An arginine on one strand of the copper chaperone PCu(A)C from Thermaceae marked the site considered here, standing just before a proline-containing loop and within hydrogen-bonding reach of several parts of a 71-residue helical minibinder. Every structure and effect described below came from computational prediction, and none was measured.

The target sequence, which may be one domain of the protein, was: MRWTALLVLMGVALAQPLRLEQGWVRRVPGDVTAAYMVLYNPGDRPVRIVGASSPIASRVEFHQTTRGGHDHHADLSAMRRVAALVVPARGRLEVLPGGYHLMLYGLREKNPRPLQEGQRVAITLRLEGGGSVTFSLPVETR

The binder started as: MDIDLFFDLKNLKGDDKSYNKIAYKLIKILEKKAKTPETKKALKKVEKYFATGDYEDFLDEVEEVMKLLAQ

Predicted structure:
Amino acid sequence: MRWTALLVLMGVALAQPLRLEQGWVRRVPGDVTAAYMVLYNPGDRPVRIVGASSPIASRVEFHQTTRGGHDHHADLSAMRRVAALVVPARGRLEVLPGGYHLMLYGLREKNPRPLQEGQRVAITLRLEGGGSVTFSLPVETR
Amino acid sequence: MDIDLFFDLKNLKGDDKSYNKIAYKLIKILEKKAKTPETKKALKKVEKYFATGDYEDFLDEVEEVMKLLAQ
């Protein structure tokens, strides 16, 4: 009887709350870049992402581009920092140019050389309620 | 400052692969020229908008850096 409980717990521990369907990190010459991804939530409850980190960055922030982005007024046109990202139950969140961004800051501090095309970058997403998921994304010129 | 690269970008769509390669090169040139706190601050905005792909804002900030360098 006690053996079957251990097997069930081991099976559940291997399940991931989010699945990466696509993603990349923009190849940039400077100190700031962005990571993009499409995340699928196979579960029946929304998943809230409350933080992120990467070894290549000193800080990661969630930003959202607003429609006023072509205006020179920073508060109306620029990106807004957002506290969390939500992947709907049985649904997808798109973190793509023109919408949401994972902004990676402090690249020069963390990397002795510029990011290279095809380099793999680890991105860890911290989930509300505890737990995290880590994805490996390629650096790409796009 | 390489003014030819700036005008090349104005003639391209922002989602073109050539756009990203030219923009990358221009940012490197501006980085080498931006020596004052004022130009460095302006360049950070350029890098941010390039990273996000907000290319109209990117070009506006590139133009601002170029104006500051011309003073």
């Amino acid at each position: 009887m006690r053996w079957t409980a251990l097997l069930v717990l081991m099976g559940v521990a291997l399940a991931q709350p989010l699945r990466l369907e696509q993603g990349w990190v923009r190849r940039v010459p400077g100190d700031v870049t962005a990571a993009y991804m499409v995340l699928y939530n196979p579960g029946d409850r929304p998943v809230r992402i409350v933080g992120a980190s990467s070894p290549i960055a000193s800080r990661v922030e969630f930003h959202q581009t607003t429609r006023g982005g072509h205006d020179h007024h920073a508060d109306l046109s620029a990106m807004r920092r957002v506290a969390a990202l939500v992947v709907p139950a049985r649904g997808r969140l798109e973190v793509l140019p023109g919408g949401y961004h994972l902004m990676l800051y402090g690249l020069r501090e963390k990397n002795p050389r510029p990011l290279q095309e095809g380099q793999r970058v680890a991105i860890t997403l911290r989930l509300e309620g505890g737990g995290s998921v880590t994805f490996s994304l390629p650096v790409e010129t796009r | 400052m390489d003014i030819d690269l700036f005008f090349d970008l104005k003639n391209l769509k922002g989602d073109d692969k050539s756009y990203n390669k030219i923009a990358y090169k221009l940012i490197k040139i501006l980085e080498k020229k931006a020596k004052t706190p004022e130009t460095k601050k302006a360049l950070k905005k350029v890098e941010k908008y390039f990273a996000t792909g907000d290319y109209e804002d990117f070009l506006d900030e590139v133009e601002e850096v170029m104006k500051l360098l011309a003073q």

That arginine, target R26, was hydrogen-bonded to binder N20 and Y55 and to the backbone of binder F50 and A51. Helix 2 of the binder lay along the target loop around P29, while the end of helix 3 met strand residues including target Y36, M79, H101 and M103. Each design was built on, and compared with, the best one so far, called the template. Replacements always refer to the binder.

The first design combined T52->V/D60->K. T52, in helix 3, rested against target M79, H101 and M103 and made a backbone hydrogen bond to Y36, whereas D60, in helix 4, had no lasting contact with the target. The pair seemed unfavorable to predicted binding and was not kept. V52 preserved the threonine's contacts, K60 stayed clear of the target, and binder N20 reached target T141. These contacts did not explain the loss, nor could it be assigned to either replacement.

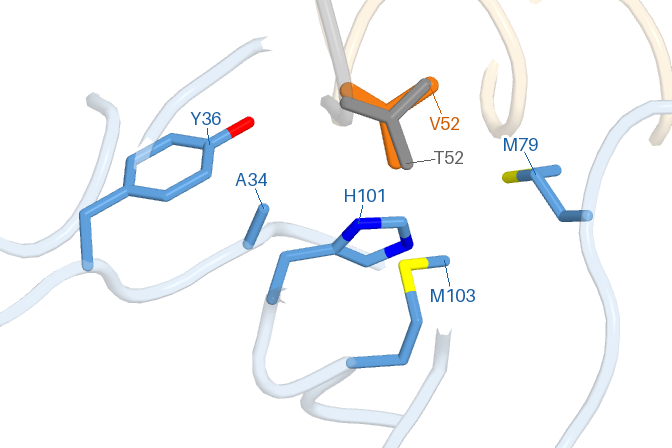
T52->V with target Y36, M79, H101 and M103; in the close-ups the old side chain is gray, the new one orange and the target blue. Throughout, dashed lines are the polar contacts of just the one model drawn; the text follows the consensus of the predictions, so the two can differ.

A51->R altered a helix 3 alanine that touched target T33 and hydrogen-bonded through its backbone to R26 and Y36. Against the template, it was predicted to lose heavily on binding and was discarded. No reliable placement of the binder emerged. A long, charged side chain probably could not fit where a methyl group had sat so close to the target's strands.

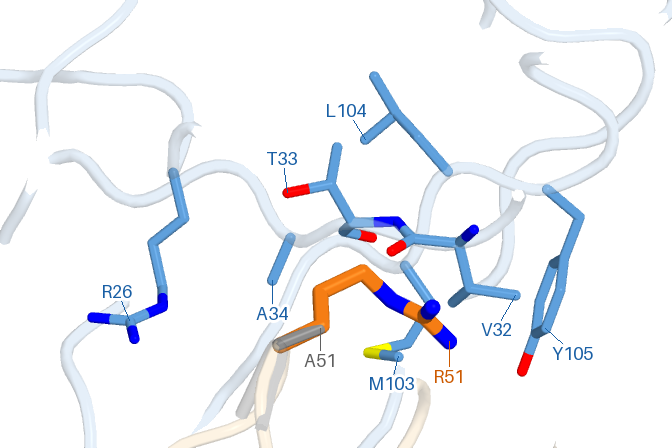
A51->R laid onto the template's pose, with target R26, V32, T33, A34 and M103.

A51->Y put an aromatic ring at the same position, next to target T33. This was expected to make the binder bind much worse, and alanine stayed. The complex again could not be modeled with confidence. Since tyrosine is uncharged, bulk was the likelier problem common to both replacements.

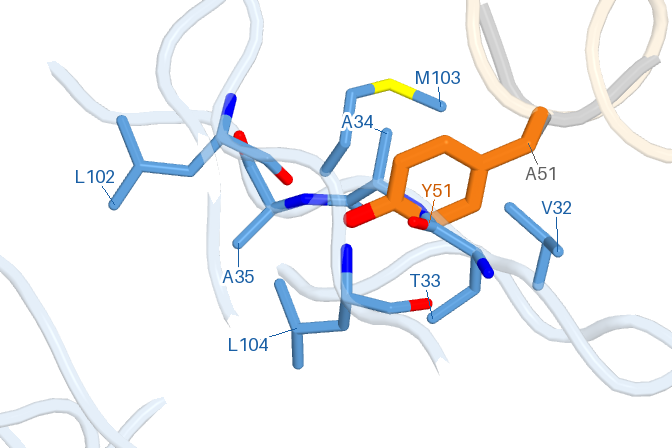
A51->Y laid onto the template's pose, with target V32, T33, A34 and M103.

G53->Q added a side chain in the loop after helix 3, where glycine had made no persistent contact. Modeling suggested that the binder gained affinity, and this design became the template. Q53 lay against target R26 and P97, although the backbone hydrogen bonds from binder A51 to target R26 and from binder T52 to target Y36 disappeared. A long, neutral, polar side chain plausibly covered unused surface without placing a charge beside the arginine.

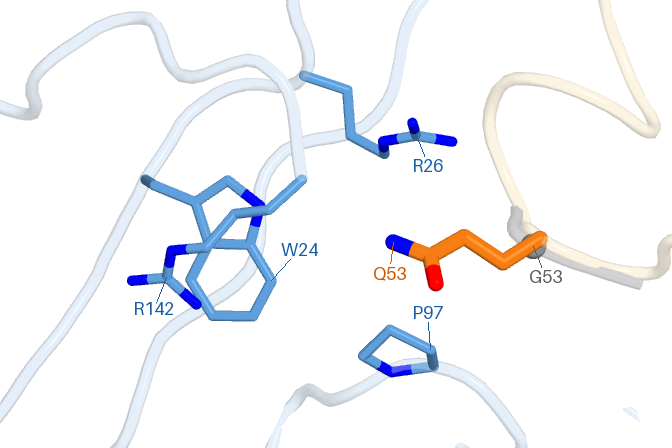
G53->Q with target W24, R26, P97 and R142.

T52->V was next tested alone, exchanging a hydroxyl for a methyl group beside target M79, H101 and M103. Its predicted effect was unfavorable, so threonine was retained. Valine met the same residues, while binder K48 moved from target M79 to M103. The hydroxyl may have been useful in this template, but the contacts revealed no specific role for it.

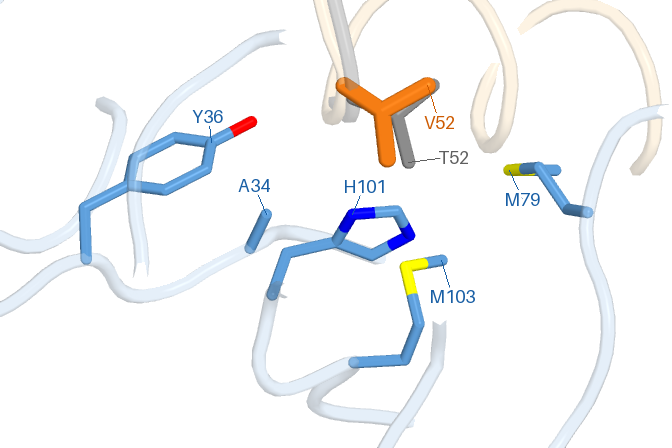
T52->V with target A34, Y36, M79, H101 and M103.

D57->Q replaced a helix 4 aspartate that only grazed target A78. The replacement appeared inconsequential for predicted binding and was not adopted. Q57 formed hydrogen bonds to target S77 and the backbone of D75. Such bonds at the rim of an interface may do little more than replace bonds to water.

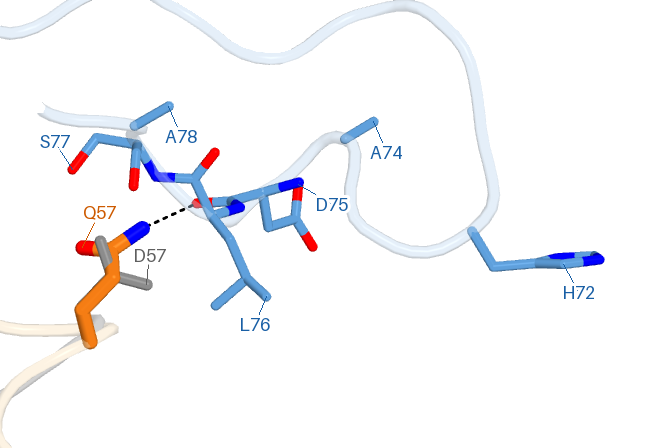
D57->Q with target D75, S77 and A78.

F50->P removed a helix 3 ring that leaned on target V28, at a residue whose backbone bonded to R26. It fell far behind the template in predicted binding and was dropped. The backbone bond survived, but the V28 contact vanished and the binder shifted. Binder N20, Y24 and I27 lost their contacts with target R26, R27 and P29, respectively, despite gains elsewhere, including a hydrogen bond from binder D54 to target T65. Proline probably both vacated the ring's space and strained the helix.

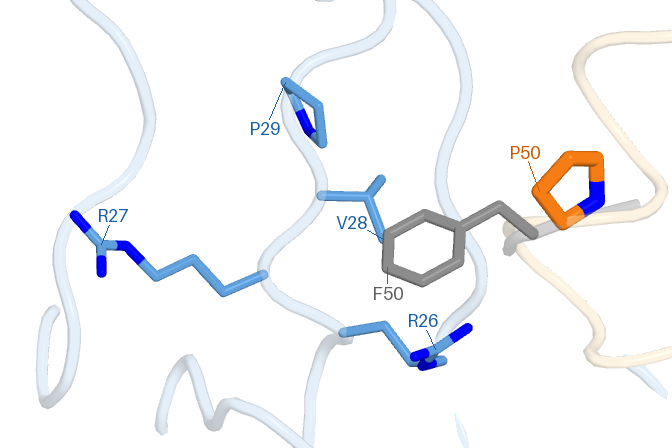
F50->P with target R26, R27, V28 and P29.

F50->A cut the same ring, the partner of target V28, back to a methyl group. The resulting binder was predicted to bind much worse, and the template stood. A50 kept the backbone bond to target R26, and A51 regained its own, but the V28 contact was lost, as were those of binder A51 with target Y36 and binder Q53 with target P97. Because alanine suits helices, the missing hydrophobic bulk seemed sufficient to cause a large loss.

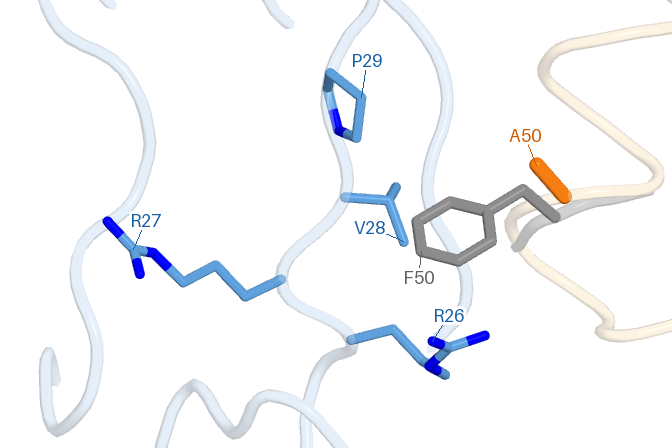
F50->A with target R26, R27, V28 and P29.

F50->M offered target V28 a flexible hydrophobic chain in place of the ring. In the model the binder lost affinity, though less than with proline or alanine, and phenylalanine remained. M50 kept both the V28 contact and the backbone bond to R26. The series suggested that hydrophobic volume mattered here and that a rigid, flat ring supplied it best.

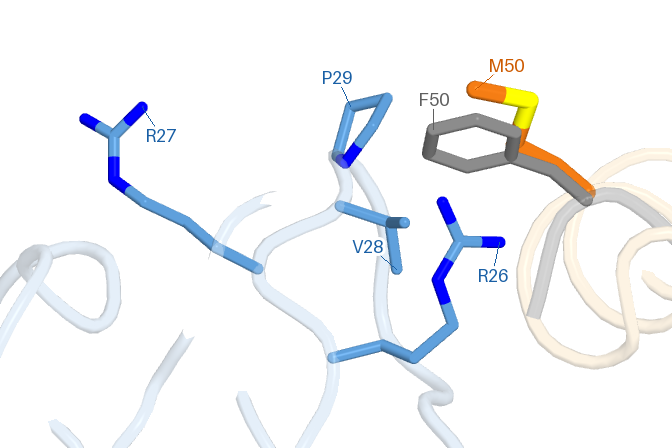
F50->M with target R26, R27, V28 and P29.

Q53->D made the loop residue lying against target R26 and P97 shorter and acidic. The computed effect on binding was unfavorable, and glutamine was kept. D53 still touched R26 but formed no salt bridge with it and no longer reached P97. Reach apparently counted for more than complementary charge.

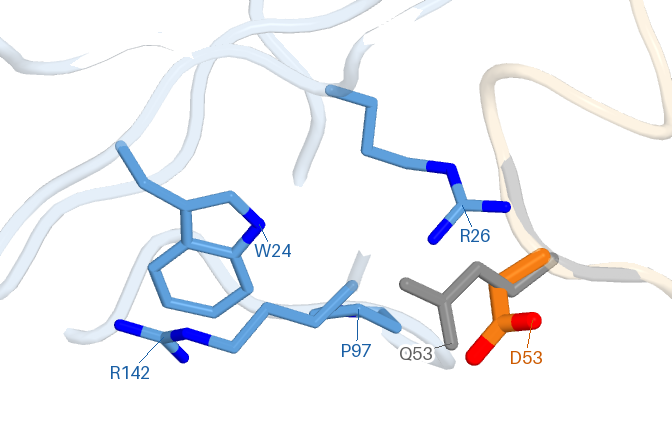
Q53->D with target W24, R26, P97 and R142.

T52->V/Q53->R changed both the threonine beside target M79, H101 and M103 and the glutamine beside R26 and P97. The combination seemed detrimental to modeled binding and was set aside. Both positions kept their partners, and binder K48 gained contacts with target M103 and Y105, but R53 brought a positive charge close to target R26. Repulsion was plausible, although valine alone had already been unfavorable in this template and might have accounted for the loss.

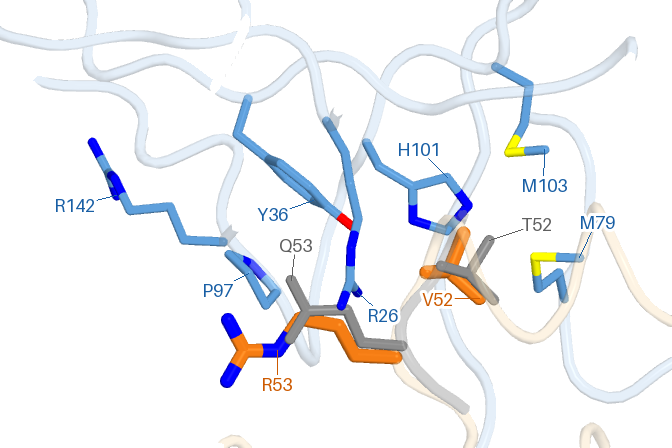
T52->V/Q53->R with target R26, M79, P97, H101 and M103.

E31->M/Y49->F removed two polar interactions, the salt bridge from E31 in helix 2 to target R108 and the hydrogen bond from Y49 in helix 3 to the backbone of target D75. The design outperformed the template in predicted binding and took its place. M31 settled against target P29 and G30, F49 met target M79, and binder E47 left target G30. Nonpolar contact with proline and methionine may have been worth more than exposed polar bonds, but neither replacement could be credited separately.

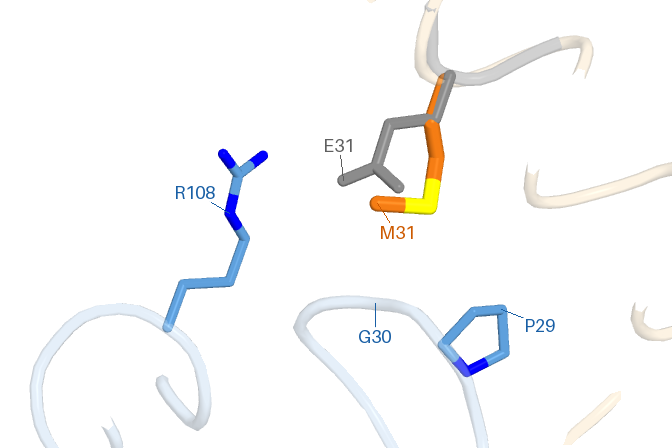
E31->M with target P29, G30 and R108.

T52->V was then introduced into the new template, where threonine still touched target M79, H101 and M103. Here it was expected to leave binding about the same, and it was not carried forward. V52 kept those contacts, and binder F49 also reached target A78. The cost of valine thus appeared to depend on its surroundings, perhaps including the nearby F49, and no design had shown it to be an advantage.

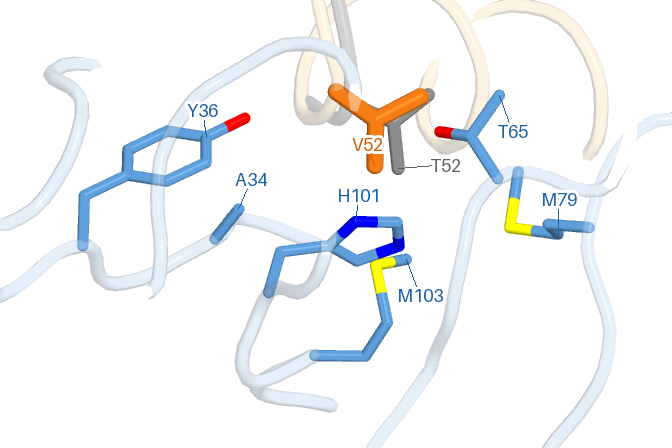
T52->V with target Y36, T65, M79, H101 and M103.

Y24->S/D57->K replaced the helix 2 tyrosine spanning target R27, V28 and P29, together with an aspartate that now had no stable contact. Modeling indicated that the binder lost affinity, and neither replacement was kept. S24 touched only P29, while K57 formed a salt bridge with target D75 and a hydrogen bond to the backbone of S77. Other peripheral contacts appeared, but binder F50 stopped pressing against target R26, and binder Y55 lost its hydrogen bond to it. Uncovering the loop was a likely cause, although it was not tested in isolation.

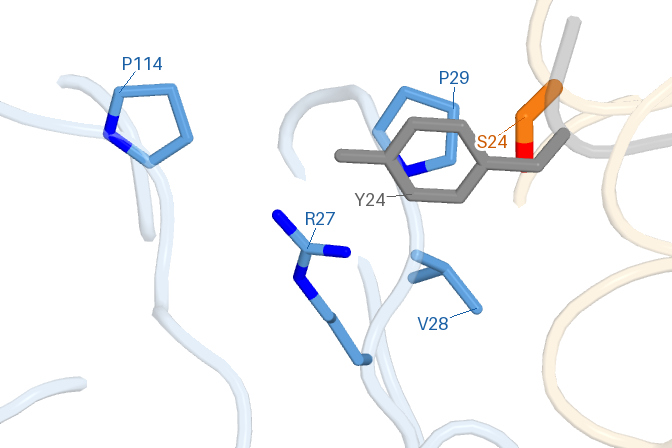
Y24->S with target R27, V28, P29 and P114.

A51->F enlarged the alanine that now nestled against target V32 and T33, with its backbone bonded to Y36. The predicted effect was strongly unfavorable, and the template was unchanged. The ring touched target R26, V28, V32, T33, A34 and M103, yet binder T52 lost target H101 and M103, and binder N20 lost its hydrogen bond to target R26. In keeping with the arginine and tyrosine designs, a large side chain seemed to make room for itself by displacing its neighbors.

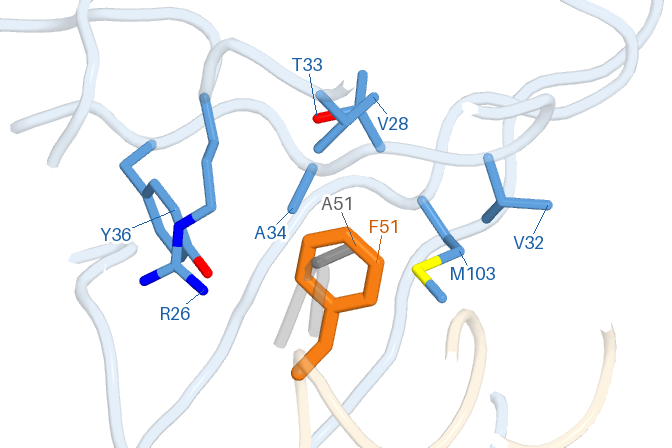
A51->F with target R26, V28, V32, T33, A34 and M103.

T52->S/E56->K took a methyl group from the threonine against target M79, H101 and M103, and reversed the charge of a helix 4 glutamate that brushed target H73. The pair appeared highly unfavorable to predicted binding and was rejected. No dependable bound structure was obtained. Serine lacks the branching that threonine and valine share and may have filled the site poorly, but the lysine could also have been responsible.

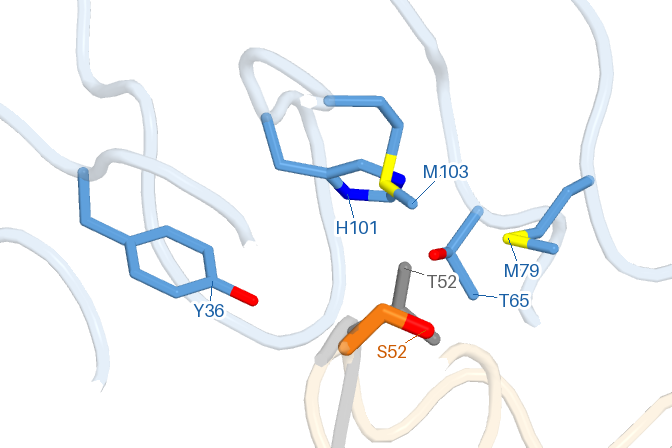
T52->S laid onto the template's pose, with target Y36, M79, H101 and M103.

Y19->F removed the hydroxyl from a helix 2 tyrosine that had no regular contact with the target. It roughly tied with the template on predicted binding and was not retained. F19 also stayed away from the target, as might be expected of a conservative replacement outside the interface.

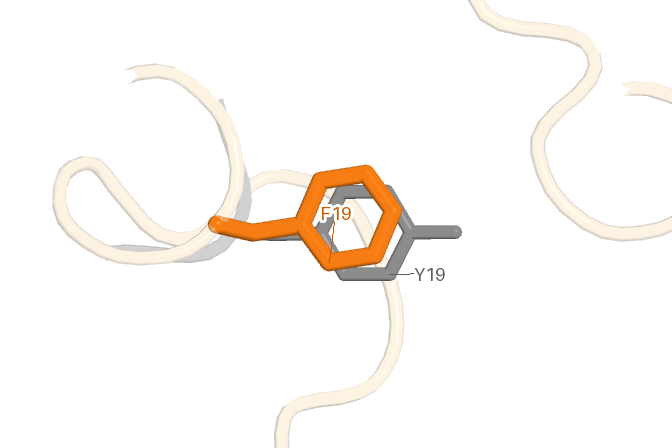
Y19->F, with no target residue close enough to be drawn.

M31->E/K48->E placed glutamates at the methionine touching target P29 and G30 and at the helix 3 lysine touching target M79 and M103. The binder was expected to bind about as well as before, so the template was kept. E31 restored the salt bridge to target R108, and E48 lay against target M103 and Y105, hydrogen-bonding to the latter. The binder shifted, however, drawing its Y24 away from target R27 and V28 and its K28 away from target P29. The polar gains may have offset the poorer coverage of the loop.

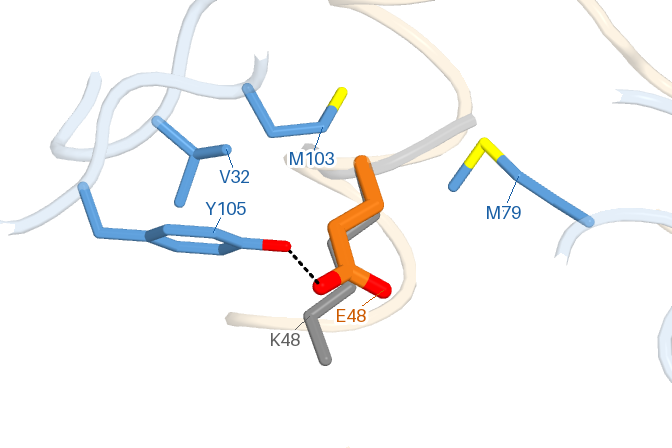
K48->E with target V32, M79, M103 and Y105.

K21->E reversed the charge of a helix 2 lysine that made only glancing contact with target T141. Modeling suggested that the binder retained its affinity, and the replacement was not adopted. E21 formed a salt bridge with target R27, which was probably too exposed to solvent to add much.

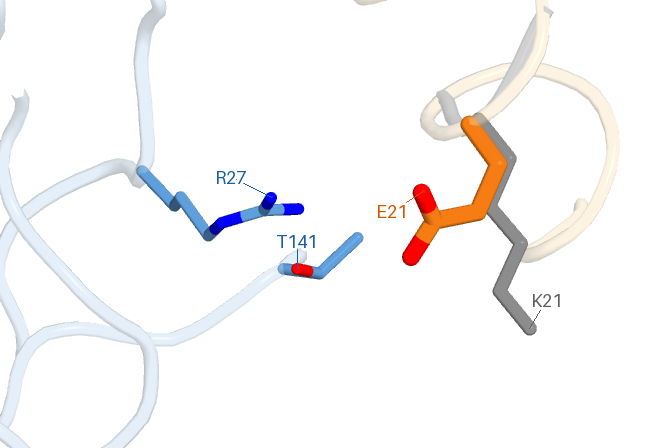
K21->E with target R27 and T141.

The best design overall therefore carried E31->M/Y49->F/G53->Q. Its predicted binding was far better than that of the starting design, and its interface was modeled with confidence.

Its sequence was: MDIDLFFDLKNLKGDDKSYNKIAYKLIKILMKKAKTPETKKALKKVEKFFATQDYEDFLDEVEEVMKLLAQ

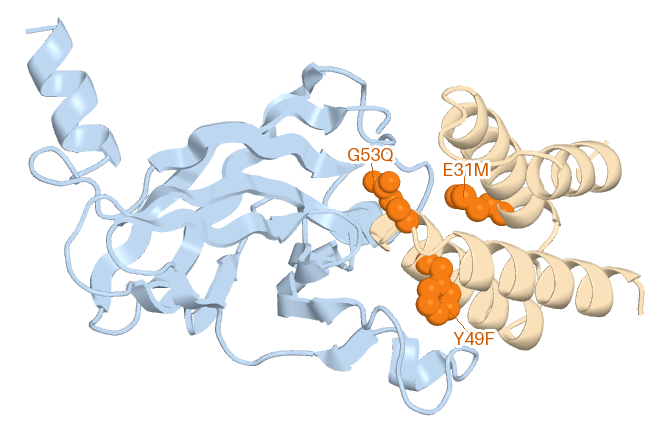
The final complex, with the target pale blue, the binder pale orange and the side chains that differ from the start as orange spheres.

Taken together, the predictions favored a binder that fitted closely around target R26 and the loop following it. The end of helix 3 carried the clearest requirements: an aromatic ring at binder position 50 against target R26 and V28, a small alanine at 51 against V32 and T33, and a branched residue at 52, preferably threonine, against M79, H101 and M103. Position 53 favored a long, neutral glutamine reaching across target R26 to P97, while binder N20 and Y55 supplied hydrogen bonds to the arginine. On the evidence of paired replacements only, the predictions also favored keeping tyrosine at binder position 24 along target R27 to P29, and nonpolar side chains at 31 and 49 against target P29 and M79.

The features to avoid were bulk at binder position 51, loss of the ring at 50, a short acid at 53 and, less certainly, a positive charge there beside target R26. Added hydrogen bonds and salt bridges at the rim, from positions 21 and 57, brought no predicted gain.